Scientist: How does a nanobody grip a helical surface that mixes charged side chains with greasy ones? Our target is an HTH luxR-type domain-containing protein from Cytophagales, and numbering runs sequentially along each chain, with no antibody scheme.

Target: MKTLDYSSLMDHKIRRIIRQEEFRLSHIKHFQKLTPREKEIIELVIEGLSNKEIGEMLFISRCTVEQHRKNINRKLSIRNAMQLYSYALAFDLI

Starting nanobody: QVQLVESGGGLVQAEGSLRLSCLVSGDIFSTSTLGWYRQAPGKQREFVARIYRAGGILYADSVRGRFTISKDNSKKTLYLQMGSLQPEDTAVYYCRLLNENIYWGQGTQVTVSS

Predicted structure:
Amino acid sequence: MKTLDYSSLMDHKIRRIIRQEEFRLSHIKHFQKLTPREKEIIELVIEGLSNKEIGEMLFISRCTVEQHRKNINRKLSIRNAMQLYSYALAFDLI
Amino acid sequence: QVQLVESGGGLVQAEGSLRLSCLVSGDIFSTSTLGWYRQAPGKQREFVARIYRAGGILYADSVRGRFTISKDNSKKTLYLQMGSLQPEDTAVYYCRLLNENIYWGQGTQVTVSS
Repeated sequence: MKTLDYSSLMDHKIRRIIRQEEFRLSHIKHFQKLTPREKEIIELVIEGLSNKEIGEMLFISRCTVEQHRKNINRKLSIRNAMQLYSYALAFDLI
Repeated sequence: QVQLVESGGGLVQAEGSLRLSCLVSGDIFSTSTLGWYRQAPGKQREFVARIYRAGGILYADSVRGRFTISKDNSKKTLYLQMGSLQPEDTAVYYCRLLNENIYWGQGTQVTVSS
């Protein structure tokens, strides 16, 4: 059984924390390009509402919601819901 | 500077009621999305209720039908009327304001005894 070097494990944890903080810092600029409306839509998407339900909640059309979601995906450079959820967790939208 | 100050927490018996208030300093109250969140000891903070600036209201499933969110723009105050309280509702309750930035209050403790 191989004994793990505690000093080496700590170095790996520290590097992971630094990379995570660098990730947040590089993504905060993208997040800050979101409008308040786009942030509202992200919250509703994460809560599981359909585009129609989001439109009813915000008093906008389903088509307008779809356009906002395309803009969000473009601004954040994301392609799927898991990436969106990770963004929402990182920036306190949930 | 924007500040959010919660009040109205306390100790209440199961099936009781409380009303929380959140006073917001600043001109952005009526044009922002407002919400209540809570954090029980040892758990992640969770969404409770939101009122969007356009007027739509969303509740977490765990509180739907028991809690009512409302606001008074003239008093710059957000409310949470909590009814049928249960021990699992015990938490620190936070007010949140969302516009270009996200602002949090310091929290108010709600404790529901059985």

Colleague: It has to pair the charges while covering the nonpolar patches. All structures and binding changes here are model predictions, not laboratory measurements.

Scientist: What does Ala54Asn/Ile57Thr do in the binder's CDR2?

Colleague: Predicted affinity falls sharply, and no reliable complex emerges. Ala54 rests against the target's Leu58 and Phe59, while Ile57 only grazes its Met57. Both replacements add polarity, but this trial cannot separate them.

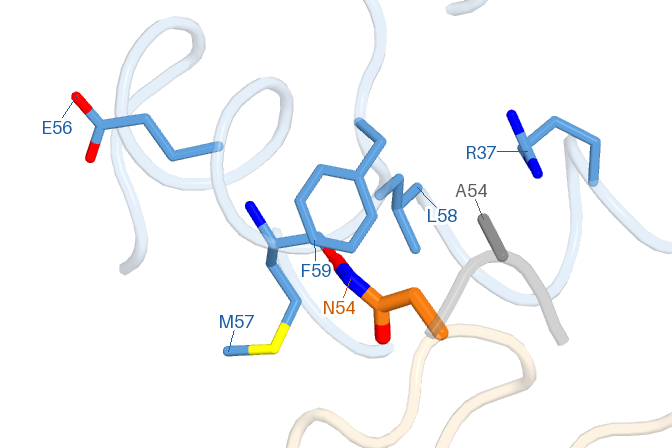
Ala54Asn near target Met57, Leu58 and Phe59, with the old side chain gray, the new one orange and target residues blue. Throughout, dashed lines are the polar contacts of just the one model drawn; the text counts only contacts that most of the models share.

Scientist: And Tyr52Asn, in the same loop?

Colleague: It is predicted to be very damaging. The tyrosine lies against target Glu40, Leu44, Met57 and Leu58. Asparagine probably cannot span that patch, and the binding mode becomes uncertain.

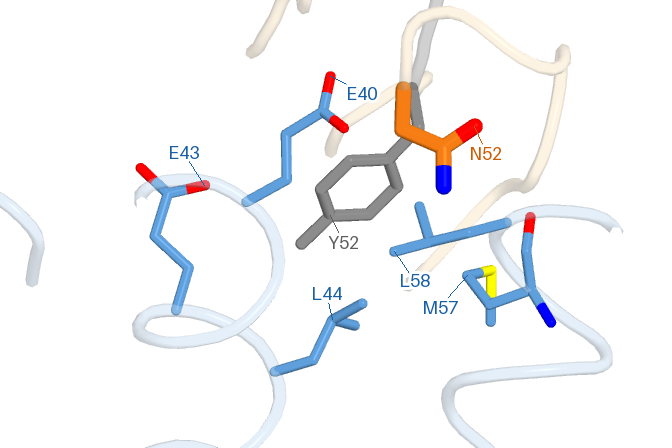
Tyr52Asn overlaid on the parent's pose, beside target Glu40, Leu44, Met57 and Leu58.

Scientist: What about Ala54Ser/Leu58Lys?

Colleague: That is expected to hurt badly, with no dependable placement. The binder's Leu58 sits against target Glu47 and Met57. Lysine might seem a match for the glutamate, but either replacement could be responsible.

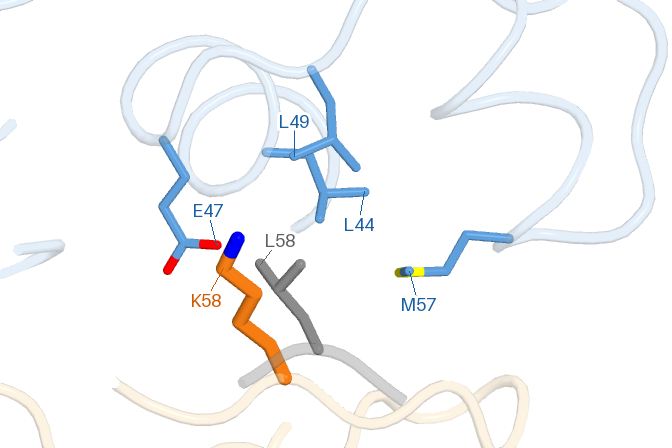
Leu58Lys near target Glu47, Leu49 and Met57.

Scientist: Ala54Asn by itself?

Colleague: It is predicted to be tolerated, with no real gain, so the starting design remains the parent sequence. Asparagine keeps the packing on target Leu58 and Phe59 and hydrogen-bonds to the backbone of Met57 and Leu58. Other contacts shift, and binder Arg45 loses its salt bridge to target Asp92. The first trial's loss therefore points to Ile57Thr or the combination.

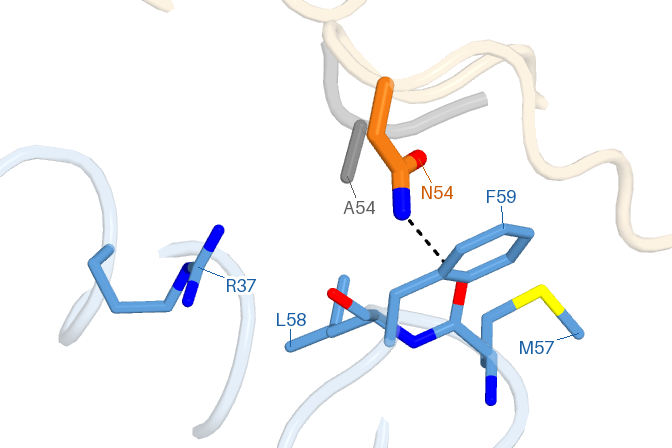
Ala54Asn beside target Met57, Leu58 and Phe59.

Scientist: How does Leu58Trp/Glu100Trp fare?

Colleague: Predicted affinity rises, and this becomes the parent sequence. Trp58 keeps target Glu47 and Met57 and also reaches Leu49. In CDR3, Trp100 extends the packing from target Pro36 to Leu34 and Thr35, retaining the backbone hydrogen bond to Lys39. The broad rings plausibly bury more surface, though neither is tested alone.

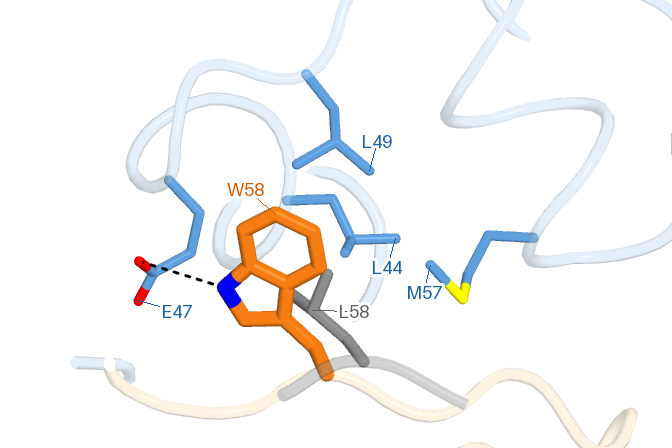
Leu58Trp with target Glu47, Leu49 and Met57.

Scientist: Next, Tyr52Glu?

Colleague: It is far inferior by the score, and the model cannot settle on a complex. In this parent, the tyrosine also hydrogen-bonds to target Glu43. Glutamate removes the ring and would put negative charge near Glu40 and Glu43, a likely repulsion.

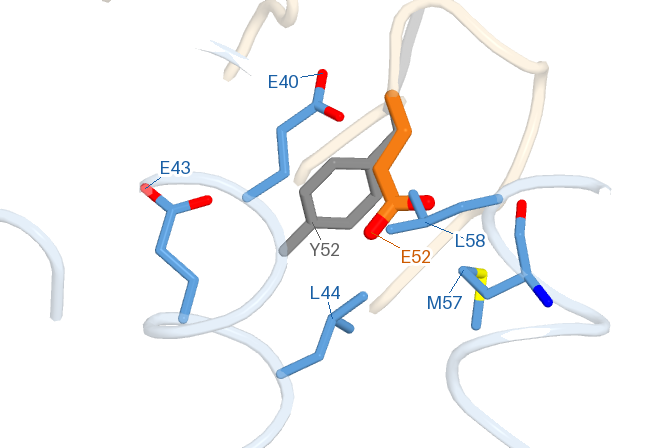
Tyr52Glu overlaid on the parent's pose, among target Glu40, Glu43, Leu44 and Met57.

Scientist: And Trp58Ser?

Colleague: It is expected to hurt. Serine loses target Leu49 and only brushes Glu47 and Met57, which suggests that this position needs reach.

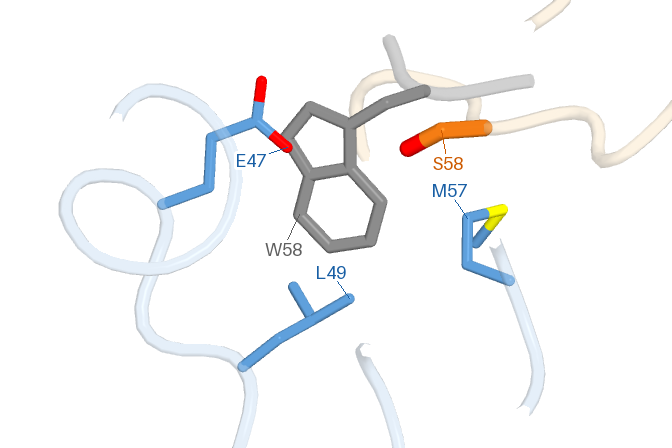
Trp58Ser facing target Glu47, Leu49 and Met57.

Scientist: What happens with Asn101Ile/Ile102Leu in CDR3?

Colleague: The pair is predicted to be very harmful, leaving the docking unresolved. Asn101 has only slight contact with target Lys39, as does Ile102 with Phe91, Asp92 and Leu93. Such light contacts don't explain the loss.

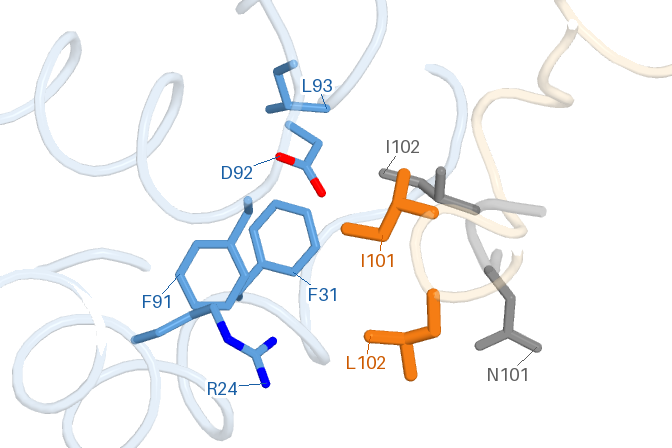
Asn101Ile/Ile102Leu overlaid on the parent's pose, near target Phe91, Asp92 and Leu93.

Scientist: Gly56Glu/Trp58Arg, back in CDR2?

Colleague: This is predicted to be advantageous, and both carry forward. Arg58 forms a salt bridge with target Glu47 while still lying against Leu49 and Met57, as suits a long chain with a charged tip. Glu56 packs against target Phe59, which binder Ala54 relinquishes. The binder also gains hydrogen bonds from Tyr37 to target Glu43, and from Arg45 and Arg96 to the target's backbone. The credit can't be divided.

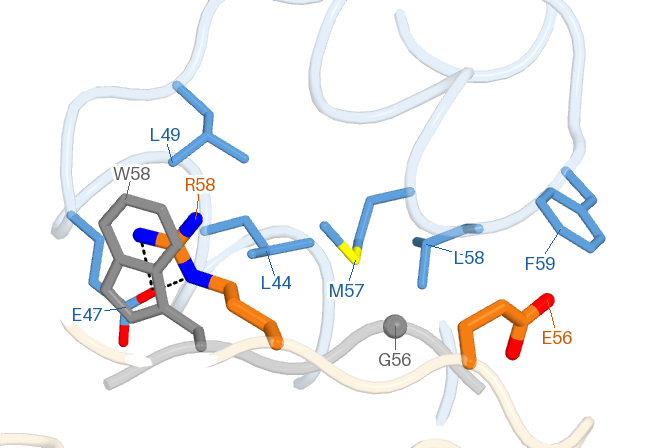
Gly56Glu/Trp58Arg with target Glu47, Leu49, Met57 and Phe59.

Scientist: What of Glu56Asp/Leu98Val?

Colleague: Predicted affinity falls steeply, and no convincing arrangement remains. Glu56 touches target Phe59, and Leu98 in CDR3 covers Pro36 and Lys39. Each replacement shortens a side chain, so either might fall short of its partners.

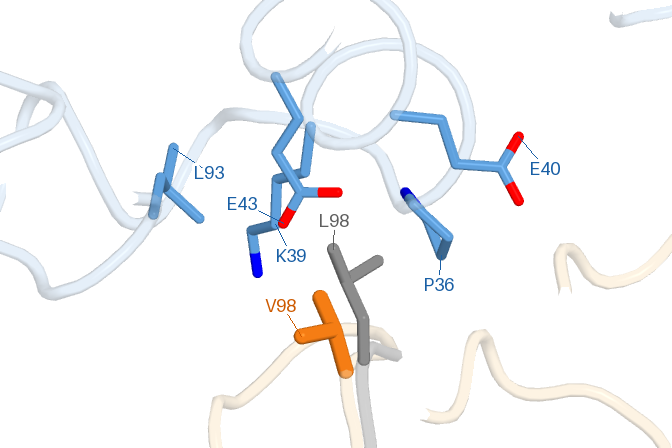
Leu98Val near target Pro36, Lys39 and Glu43.

Scientist: And Arg50His/Arg58Tyr?

Colleague: That is expected to hurt greatly, and the complex becomes doubtful. In CDR2, Arg50 forms salt bridges with target Glu43 and Glu47, and Arg58 with Glu47. Tyrosine is neutral and histidine mostly so, which probably leaves those acids poorly compensated.

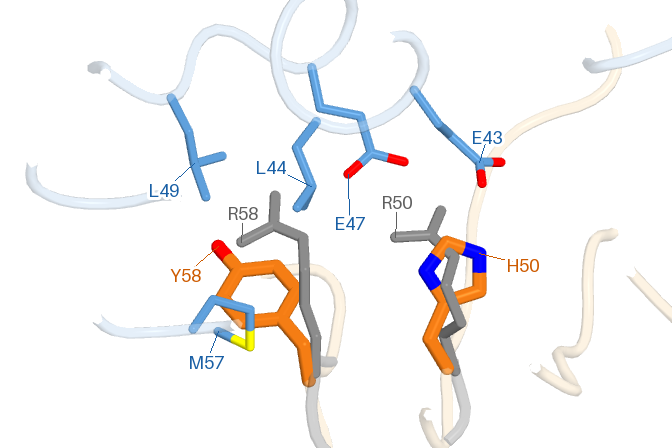
Arg50His/Arg58Tyr overlaid on the parent's pose, facing target Glu43, Glu47 and Met57.

Scientist: How about Arg96Lys in CDR3?

Colleague: It is predicted to be helpful and joins the parent sequence. Lysine preserves the salt bridge to target Glu43 and the hydrogen bond to the Leu93 backbone, and now packs against Leu93 too. Binder Leu98 gains contact with Glu43. The slimmer charged tip may allow a closer fit.

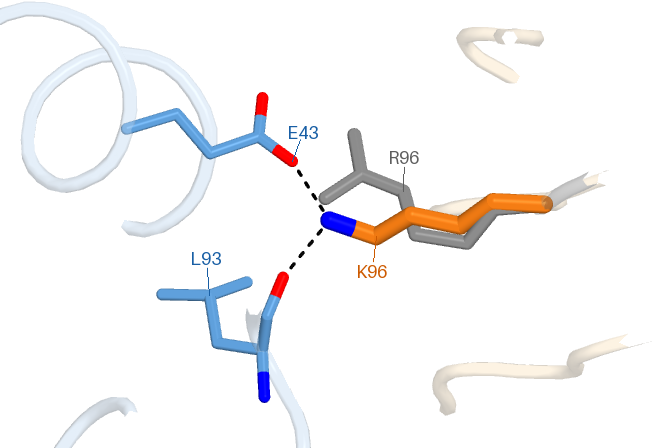
Arg96Lys with target Glu43 and Leu93.

Scientist: Thr33Arg/Arg50Gln?

Colleague: By the score it is far inferior, with no trustworthy binding mode. Thr33 in CDR1 hydrogen-bonds to target Glu40 and sits against it, so arginine may crowd that spot. Glutamine cannot make Arg50's salt bridges. Either could account for the loss.

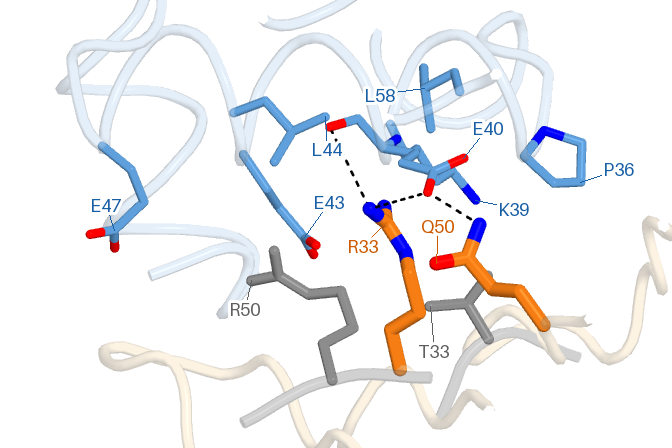
Thr33Arg/Arg50Gln near target Glu40, Glu43 and Glu47.

Scientist: What does Tyr52Leu/Ile102Glu give?

Colleague: It is predicted to be severely damaging, and the placement is uncertain. Leucine is nonpolar but lacks the tyrosine's breadth. Binder Ile102 now nestles against target Phe31, Lys39 and Leu93, where burying a charge could be costly despite the lysine. The effects are confounded.

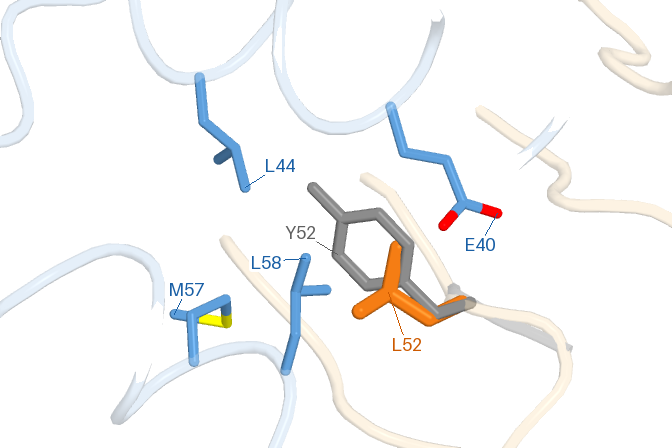
Tyr52Leu overlaid on the parent's pose, beside target Leu44, Met57 and Leu58.

Scientist: And Tyr52Arg/Trp100Glu?

Colleague: Predicted affinity falls a long way, without a credible complex. Arginine may suit the largely nonpolar patch around Tyr52 poorly, and glutamate gives up the ring lying over target Leu34, Thr35 and Pro36. The starting design docks with Glu100, so I suspect position 52, though this pair cannot prove it.

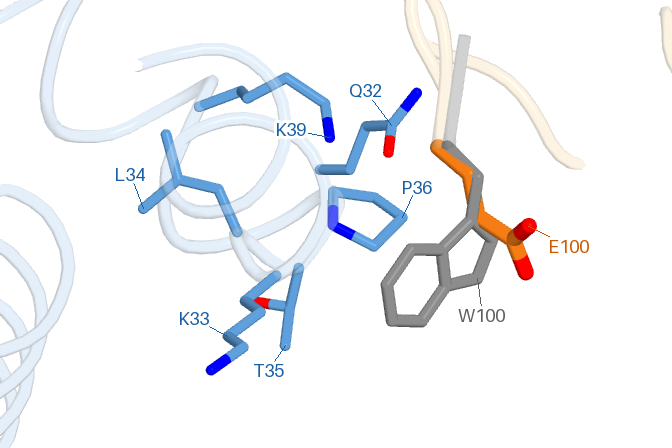
Trp100Glu overlaid on the parent's pose, near target Leu34, Thr35 and Pro36.

Scientist: Glu56Val?

Colleague: It is predicted to be very harmful, with no clear docking. Glutamate's contact with target Phe59 hardly explains that, since earlier parents manage with glycine. Perhaps valine's branching, close to the backbone, strains the loop.

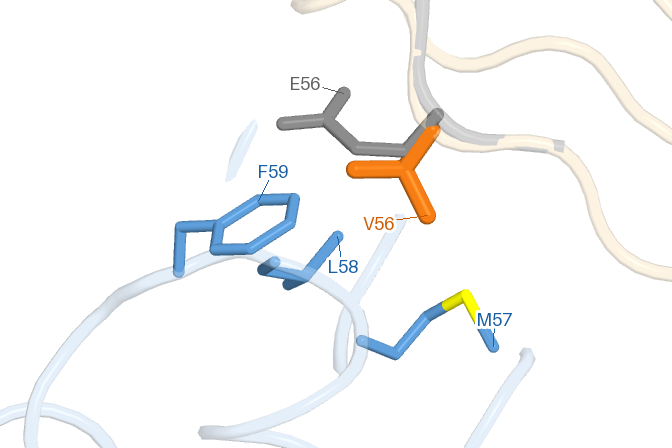
Glu56Val overlaid on the parent's pose, near target Met57, Leu58 and Phe59.

Scientist: What about Arg50Tyr?

Colleague: It is expected to hurt severely. Tyrosine still touches target Glu43 and hydrogen-bonds to it, but the salt bridges to Glu43 and Glu47 vanish. Binder Tyr37 loses its hydrogen bond to Glu43, and Phe47 its packing on Glu47. A neutral donor apparently cannot substitute for the charge.

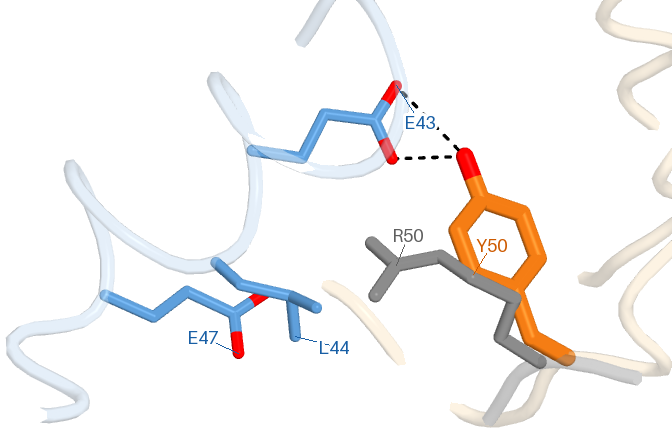
Arg50Tyr with target Glu43, Leu44 and Glu47.

Scientist: Which design is best overall?

Colleague: The one carrying Gly56Glu/Leu58Arg/Arg96Lys/Glu100Trp. It is far superior to the start by the score, and its interface is confidently predicted.

Its sequence is: QVQLVESGGGLVQAEGSLRLSCLVSGDIFSTSTLGWYRQAPGKQREFVARIYRAGEIRYADSVRGRFTISKDNSKKTLYLQMGSLQPEDTAVYYCKLLNWNIYWGQGTQVTVSS

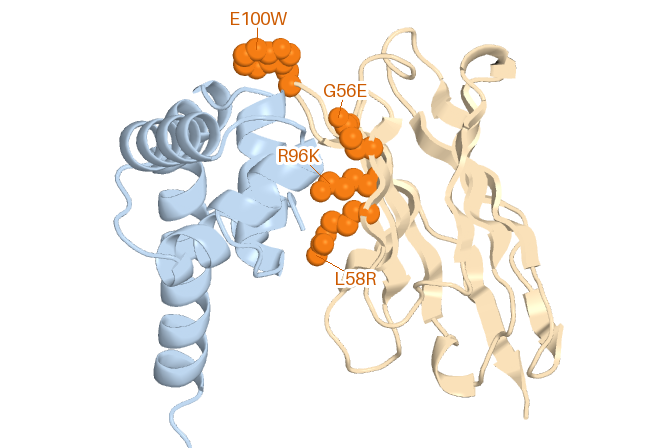
The final complex, with the target pale blue, the binder pale orange and side chains that differ from the start as orange spheres.

Scientist: So what does this target want from a binder?

Colleague: The predictions favor positive charges facing its Glu43 and Glu47: arginine at binder position 50, lysine at 96, and at 58 an arginine long enough to cover target Leu49 and Met57 as well. They favor Tyr52 over the target's Leu44, Met57 and Leu58, and Glu56 against its Phe59. In the best design, binder Thr33 hydrogen-bonds to target Glu40, while Leu98, Trp100 and Ile102 supply CDR3's nonpolar packing, although their separate contributions are untested.

They argue against removing the charge at 50, exchanging Tyr52 for smaller or charged side chains, shrinking 58 to serine, or putting valine at 56.